Mutating an antibody Fv against an archaeal cupin

Target, a Cupin 2 conserved barrel domain protein from Archaea: MEVVRFNEMEEFNTPEGIMKPLFVSEKIAVIYLKIPAGLKVEPHSHPRDGAMIVTKGRVKLNDVELKAYDFAYISANFEVGMECEEKAEAILISVNPGYKSLDELKSILRRFEK

Starting Fv: VH: EVQLQESGPSLVKPSQTLSLTCSVTGDSSTFGKFSWIRKFPGNKLEYMGYILWIGIKQYHPSLKSRISITRDTSKNQYYLQLNSVTTEDTATYYCARRGFKYWGQGTSVTVSS VL: DIVLTQSPATLSVTPGDSVSLSCRASQSVGSALHWYQQKSHESPRLLIKYGKTLASGIPSRFSGSGSGTDFTLSINSVETEDFGMYFCQQSQQSPRTFGGGTKLEIK

This is the structural model for those sequences.
């Protein structure tokens, strides 16, 4: 069992908002997001399954609005875009994310940090 | 204003690897999706795949065993490798960004002995 | 893969005619269907996004309609600059796919 303390994890200010990687392994990645008002992410897909749970505010995935604690499972290859009118918070989960470790993901995030 | 420019060889022999570079100027941001598309003789378009800024890649299933899309964000460059080419890979190759709003000029590649 | 079938393959018209180009998807793409124009020796140009939304800088004689599996691009009063290839493209599911194209040519 591995426990991560949310308040001890590093945050990265990226073009898509603040990202806080909580856990990364070859099997799963869990990332906390603070999503700024007015953010739009163009539709894209992943070759592997993923999920999002909104923890605060509202997020629109394609044409579907998610409120706090609404959950979306996103099948591989399904194209999803995101829009956010007001600030929101969410957790992203990636199955078999293609990152080997937390350090690898942090290295990528630092390259794009504002 | 954003400009994309493809570069690489115009002639490649069968069984070799095709390597192309897309250089982006006029926009210091590498945020978003970056795509490779090709147009065959006879005007057929094929979406080859893309790479996201966070490193996530999607490839056309028919190319998955032979294709690699990579980047160097410090140079604002994106790369296409296509292994084991045949004459059927003869096409004009385009790079594109932001839902195809920005396209490169295209580079013509012939695969021939 | 989602197959897009465009019809007709070739459409011969006189400038001033009004025309409609069809794109049919093998399964629903919702509204995630886009139209491109490609003239000889040019890169493709986005005309219509999400079935009906005119892209920036595109003349109002272009319009799009449809959703799900059946989409139409309409050109009201074709101008000489409109001749060329027209492609539909879906972005509902990867791989993103293009239709085979419709050639719009002078009669």
């Amino acid at each position: 069992m591995e426990v991560v303390r949310f308040n001890e994890m590093e945050e990265f200010n990226t073009p898509e908002g603040i990202m806080k990687p909580l856990f990364v392994s070859e099997k799963i990645a869990v990332i906390y997001l603070k999503i700024p008002a007015g953010l739009k992410v163009e539709p894209h897909s992943h070759p592997r399954d993923g999920a999002m749970i909104v923890t605060k505010g509202r997020v629109k995935l394609n044409d579907v609005e998610l409120k706090a604690y609404d959950f979306a499972y996103i099948s591989a290859n399904f194209e999803v875009g995101m829009e956010c009118e007001e600030k929101a918070e969410a957790i992203l989960i990636s199955v078999n994310p293609g990152y080997k470790s937390l350090d690898e993901l942090k290295s990528i995030l630092r390259r794009f940090e504002k | 204003e954003v400009q994309l420019q493809e570069s690489g060889p115009s002639l490649v022999k069968p069984s070799q690897t095709l390597s192309l570079t897309c250089s982006v100027t006029g926009d210091s941001s590498t945020f978003g999706k970056f795509s490779w598309i090709r147009k065959f003789p006879g005007n057929k378009l094929e979406y080859m795949g893309y790479i996201l800024w966070i490193g996530i890649k999607q490839y056309h299933p028919s190319l998955k065993s032979r294709i690699s899309i990579t980047r160097d964000t410090s140079k604002n460059q994106y790369y296409l490798q296509l292994n084991s080419v045949t004459t059927e890979d003869t096409a004009t190759y385009y790079c594109a960004r932001r839902g195809f709003k920005y396209w490169g000029q295209g580079t013509s590649v012939t695969v021939s002995s | 893969d989602i197959v897009l079938t465009q019809s007709p393959a070739t459409l011969s018209v006189t400038p001033g005619d009004s025309v409609s180009l069809s794109c049919r998807a093998s399964q629903s793409v919702g509204s995630a269907l886009h139209w491109y124009q490609q003239k000889s020796h040019e890169s493709p140009r986005l005309l219509i996004k999400y079935g009906k939304t005119l892209a920036s800088g595109i003349p109002s004689r272009f319009s799009g309609s449809g959703s799900g599996t059946d989409f139409t691009l309409s050109i009201n009063s074709v101008e000489t600059e409109d001749f060329g290839m027209y492609f539909c493209q879906q972005s509902q599911q990867s791989p993103r796919t293009f239709g085979g194209g419709t050639k719009l040519e002078i009669k």

The site comprised target loops at T14–E16, E42–P47, N77–E79 and Y99, the strand residue M19, and a helical patch including L109 and F112. Binder residues carry H: (heavy) or L: (light), target residues have no prefix, and numbering runs sequentially along each chain. All structures and binding outcomes here came from computation, with no experiments behind them. Each variant was built on the best design so far, called the template.

1. H:F31N left predicted affinity about level, and the template stayed. In CDR-H1, the phenylalanine had rested against P15 and E16, whereas asparagine reached only P15. H:W53 also picked up P15, which may have offset the loss.

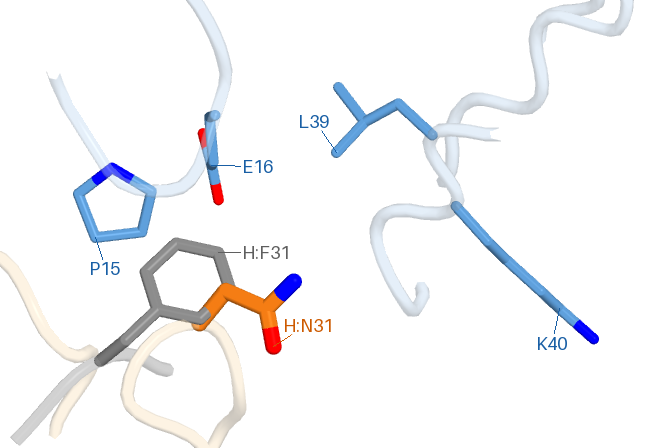
H:F31N beside P15, E16, L39 and K40, with the old side chain gray, the new one orange and target residues blue. Throughout, dashed lines are the polar contacts of just the one model drawn; the text counts only contacts that most of the models share.

2. L:R96Y performed much like the template in silico and was not kept. The CDR-L3 arginine had formed a salt bridge with E79 and a hydrogen bond to the P43 backbone. Tyrosine gave these up but still lay against E79 and hydrogen-bonded to it, while H:T30 gained contact with F112. A neutral donor apparently sufficed beside this carboxylate.

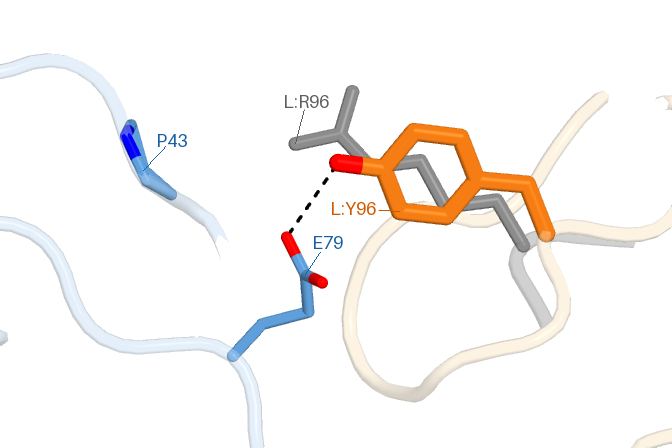
L:R96Y with target residues P43 and E79.

3. L:S94G lowered predicted affinity and was dropped. This CDR-L3 serine had hydrogen-bonded to S45 and E79 and sat against N77, with a further bond between their backbones. The variant could not be placed reliably, so its contacts were unknown. Losing the hydroxyl and loosening the loop were both plausible costs.

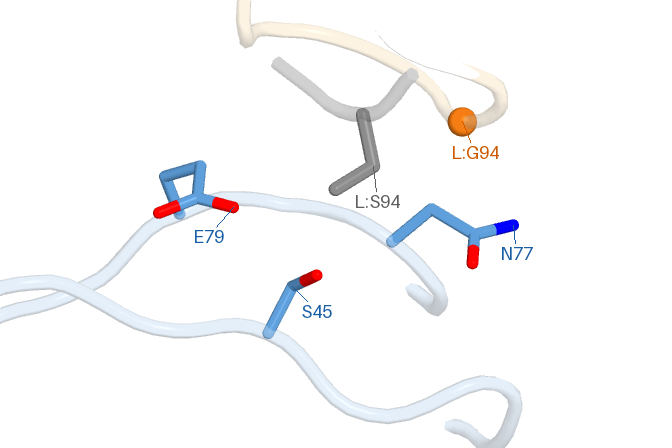
L:S94G with target residues S45, N77 and E79.

4. With H:K33L, predicted affinity was far higher, and the variant became the template. The CDR-H1 lysine had donated a hydrogen bond to the P43 backbone; leucine instead nestled against E42 and H44. Burying a charged amine is costly, so a nonpolar side chain covering this loop was probably worth more than the lost bond.

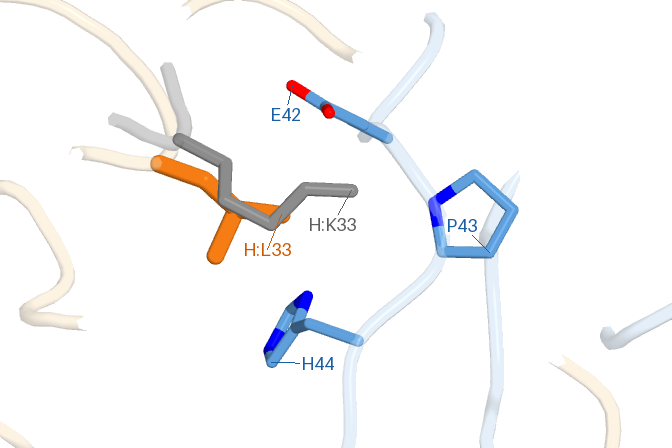
H:K33L with target residues E42, P43 and H44.

5. L:Q93Y made no appreciable difference to predicted affinity and was set aside. In CDR-L3, glutamine's contact with N77 gave way to tyrosine's with F78. Neighbouring L:Q92 also gained contact with F78 and a hydrogen bond to the E79 backbone, but the exchange seemed to be an even one.

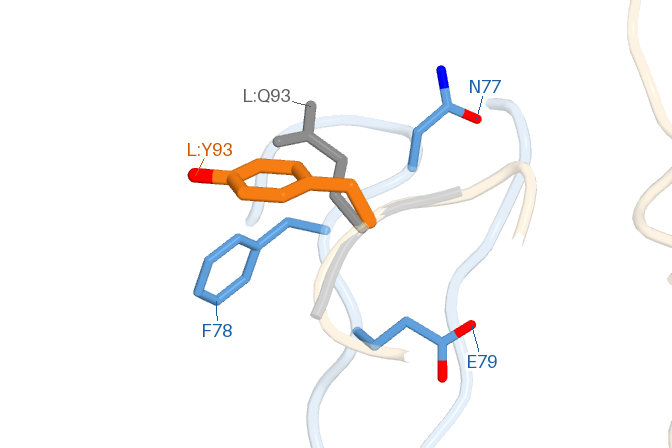
L:Q93Y with target residues N77, F78 and E79.

6. H:T30V roughly tied with the template in silico, so threonine stayed. Both of these similarly shaped residues leaned on F112 from CDR-H1, suggesting that the hydroxyl mattered little.

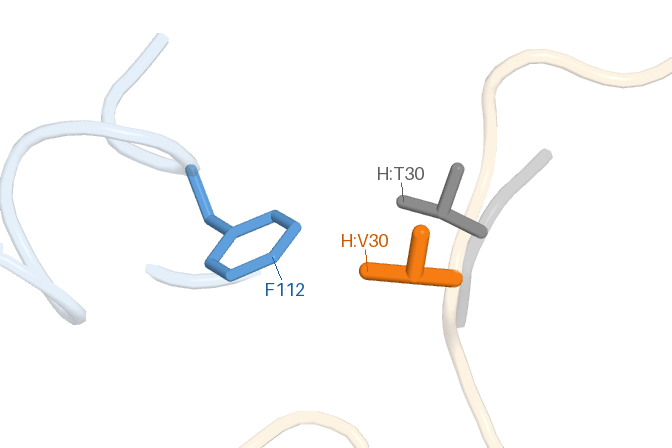
H:T30V with target residue F112.

7. L:A32R + L:Q92L outperformed the template in silico and replaced it. In CDR-L1, alanine had made no lasting contact, while the longer arginine reached N62 and hydrogen-bonded to it. In CDR-L3, leucine preserved the backbone bond with E79 and added contact with F78, a natural partner for a nonpolar side chain. Neither mutation was tested alone, so the credit could not be divided.

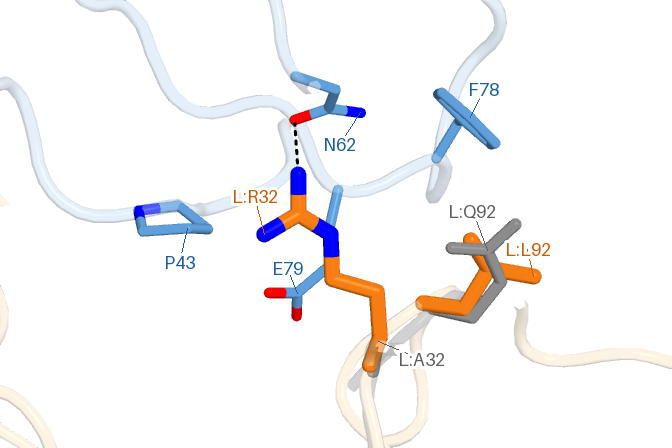
L:A32R + L:Q92L with target residues P43, N62, F78 and E79.

8. L:Q93I raised predicted affinity and was carried forward. Glutamine had lain against N77, yet isoleucine only grazed N77, F78 and E79. The contacts did not explain the gain.

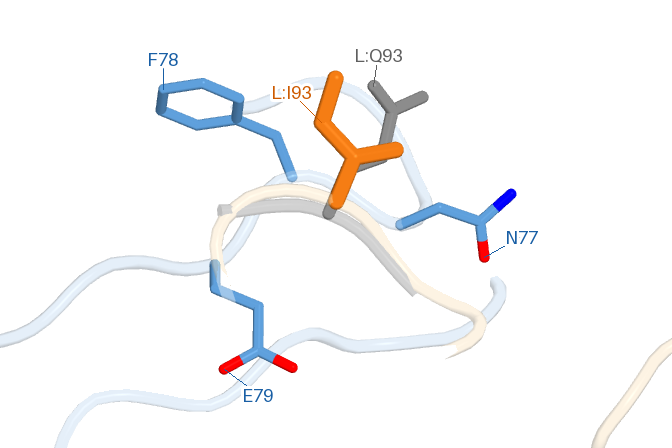
L:Q93I with target residues N77, F78 and E79.

9. H:G32T underperformed by a wide margin in silico and was discarded. Both residues merely brushed E42 from CDR-H1, but their surroundings changed. H:F31 gained L39, H:W53 gained P15, and the H:L33 backbone bonded to E42. Meanwhile H:T30 lost F112, H:W53 lost L109, and the H:I54 backbone lost its bond to Y99. A branched residue in place of glycine probably reshaped the loop and drew the heavy chain away from the helical patch.

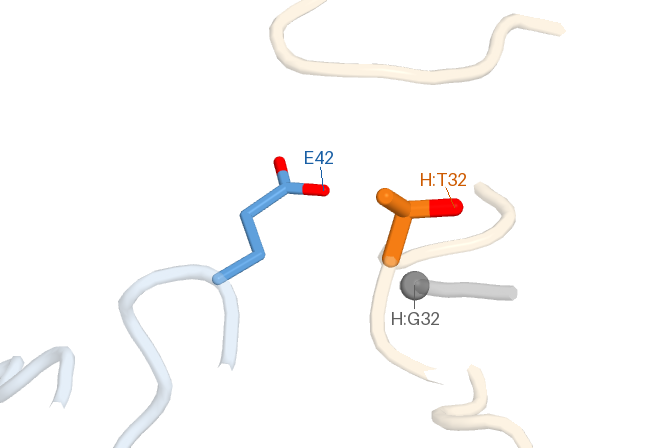
H:G32T near target residue E42, with the old binder laid onto the new pose.

10. Predicted affinity was far lower for H:Y50F + H:I56N, and neither CDR-H2 mutation was kept. Phenylalanine touched H44 and S45 but lacked tyrosine's hydrogen bonds to the S45 side chain and backbone. Asparagine retained isoleucine's contact with H46 and added hydrogen bonds to H46 and Y99. Elsewhere, H:Q58 lost its bond to the H46 backbone, and L:R32 shifted its packing from P43 to N62. The missing hydroxyl was a plausible cause, though the cost of burying a polar amide could not be excluded.

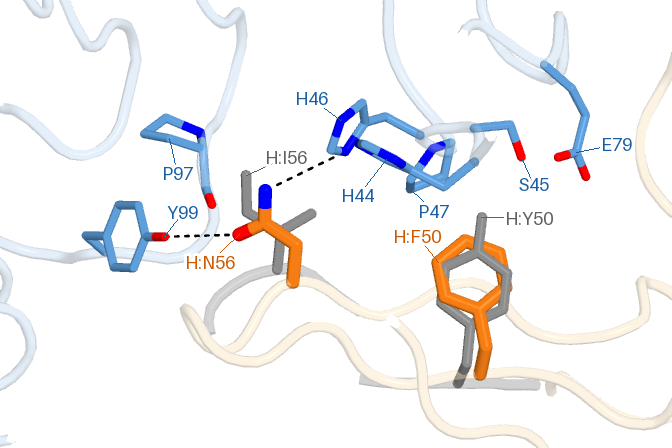
H:Y50F + H:I56N with target residues including H44, S45, H46 and Y99.

11. L:Y50S underperformed in silico, leaving the template in place. The CDR-L2 tyrosine had only skimmed P43, and serine made no stable contact. L:R96 stopped packing against E79, although H:Y50 gained a hydrogen bond to it. The ring may have helped to position nearby binder residues.

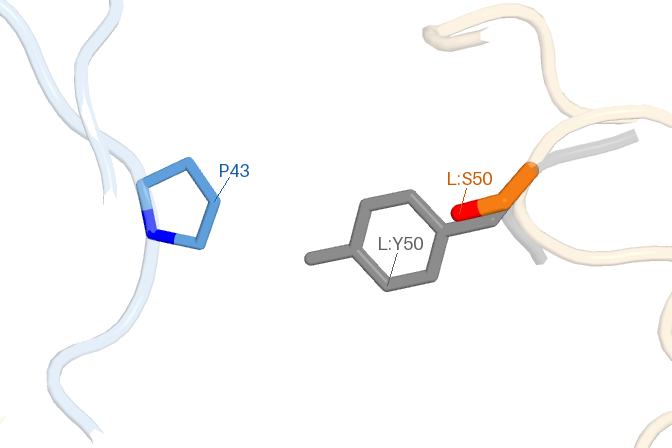
L:Y50S with target residue P43.

12. L:Y50M also gave lower predicted affinity and was dropped. Methionine did not maintain even the light touch on P43, and the H:G99 backbone lost its bond to E42. Since a small polar residue and a larger nonpolar one both fell short, tyrosine seemed to offer indirect support that neither could supply.

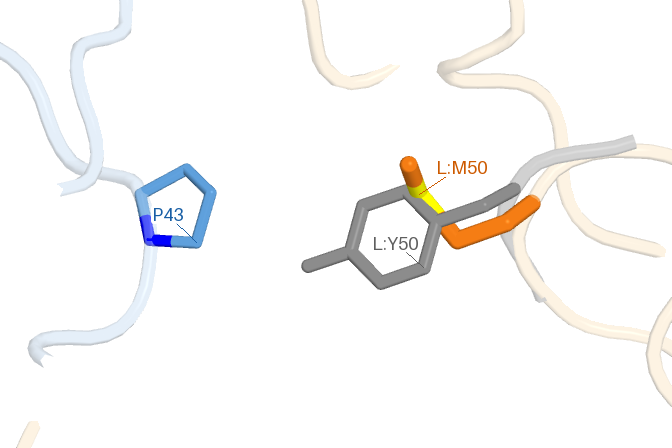
L:Y50M with target residue P43.

13. H:L52N sent predicted affinity far lower and was rejected. The CDR-H2 leucine had pressed against H44, which asparagine hardly reached. As with H:G32T, the links from H:T30 to F112, H:W53 to L109 and H:I54 to Y99 disappeared. New ones from H:F31 to V41, H:L33 to E42 and H:Y50 to E79 did not compensate. Nonpolar packing at H44 likely helped seat the whole loop.

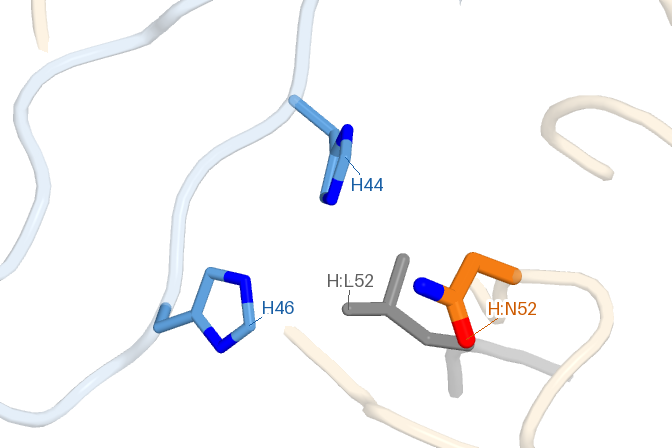
H:L52N with target residues H44 and H46.

14. For L:R32Y, predicted affinity was lower, so arginine remained. In this template, arginine lay against P43 while hydrogen-bonding to N62. Tyrosine bonded to N62 and rested on it but left P43. H:R71 also lost F112, and H:G99 lost its bond to E42. Engaging N62 alone was apparently not enough.

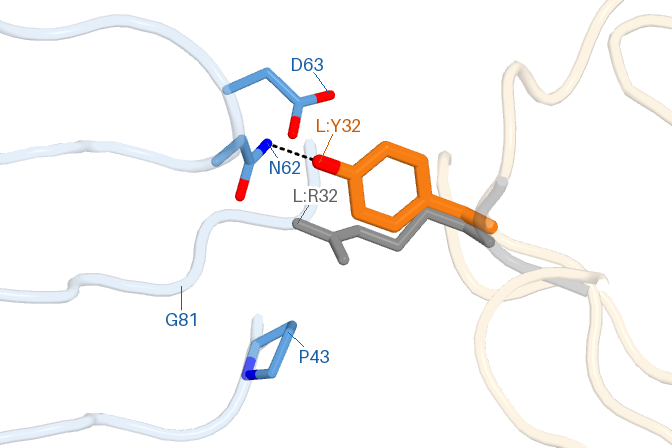
L:R32Y with target residues P43, N62, D63 and G81.

15. H:G99Q + L:G51A left predicted affinity essentially unchanged and was not adopted. In CDR-H3, glutamine kept glycine's backbone bond to E42 and added packing there. Neither glycine nor alanine at L:51, in CDR-L2, held a target contact, while L:I93 settled against N77. The extra contacts brought no clear net benefit.

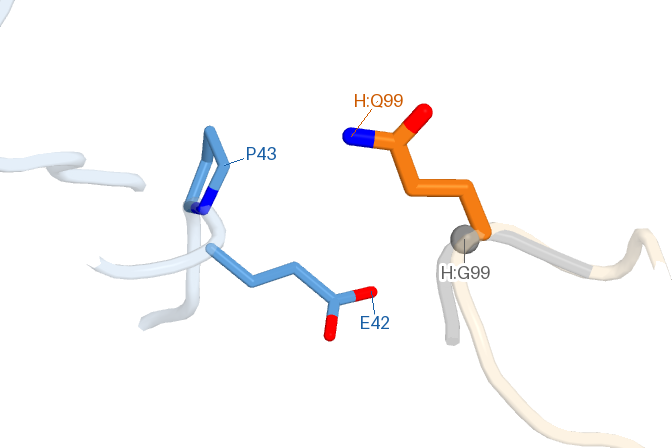
H:G99Q with target residues E42 and P43.

The best design carried H:K33L + L:A32R + L:Q92L + L:Q93I. Its predicted affinity was far higher than the starting Fv's, and its interface was modelled with confidence.

Final Fv: VH: EVQLQESGPSLVKPSQTLSLTCSVTGDSSTFGLFSWIRKFPGNKLEYMGYILWIGIKQYHPSLKSRISITRDTSKNQYYLQLNSVTTEDTATYYCARRGFKYWGQGTSVTVSS VL: DIVLTQSPATLSVTPGDSVSLSCRASQSVGSRLHWYQQKSHESPRLLIKYGKTLASGIPSRFSGSGSGTDFTLSINSVETEDFGMYFCQQSLISPRTFGGGTKLEIK

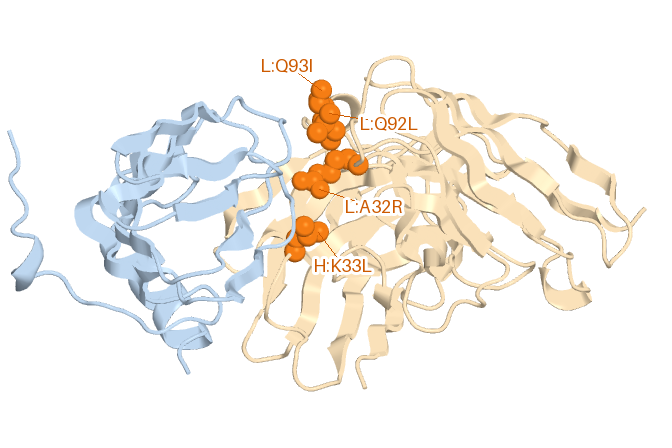
The final complex, with the target pale blue, the binder pale orange and side chains that differ from the start as orange spheres.

Against this target, the predictions favored nonpolar side chains around H44, with leucine at H:33 and H:52 giving the clearest evidence. Beside them, they favored hydrogen-bonding partners for S45: serine at L:94 and probably tyrosine at H:50, which was changed only as part of a pair. H:Q58 joined that network, while H:W53 and H:I54 covered the hydrophobic surface around M19 and L109, though these three were never varied.

On the light chain, the predictions favored arginine at L:32, spanning P43 and N62, together with leucine at L:92 against F78. Isoleucine at L:93 and tyrosine at L:50 were preferred despite little direct contact, and E79 accepted either arginine or tyrosine at L:96. The changes to avoid were threonine for the glycine at H:32, asparagine at H:52, glycine at L:94, and H:Y50F + H:I56N. New hydrogen bonds did not rescue predicted affinity when the heavy chain loosened its hold on Y99, L109 and F112.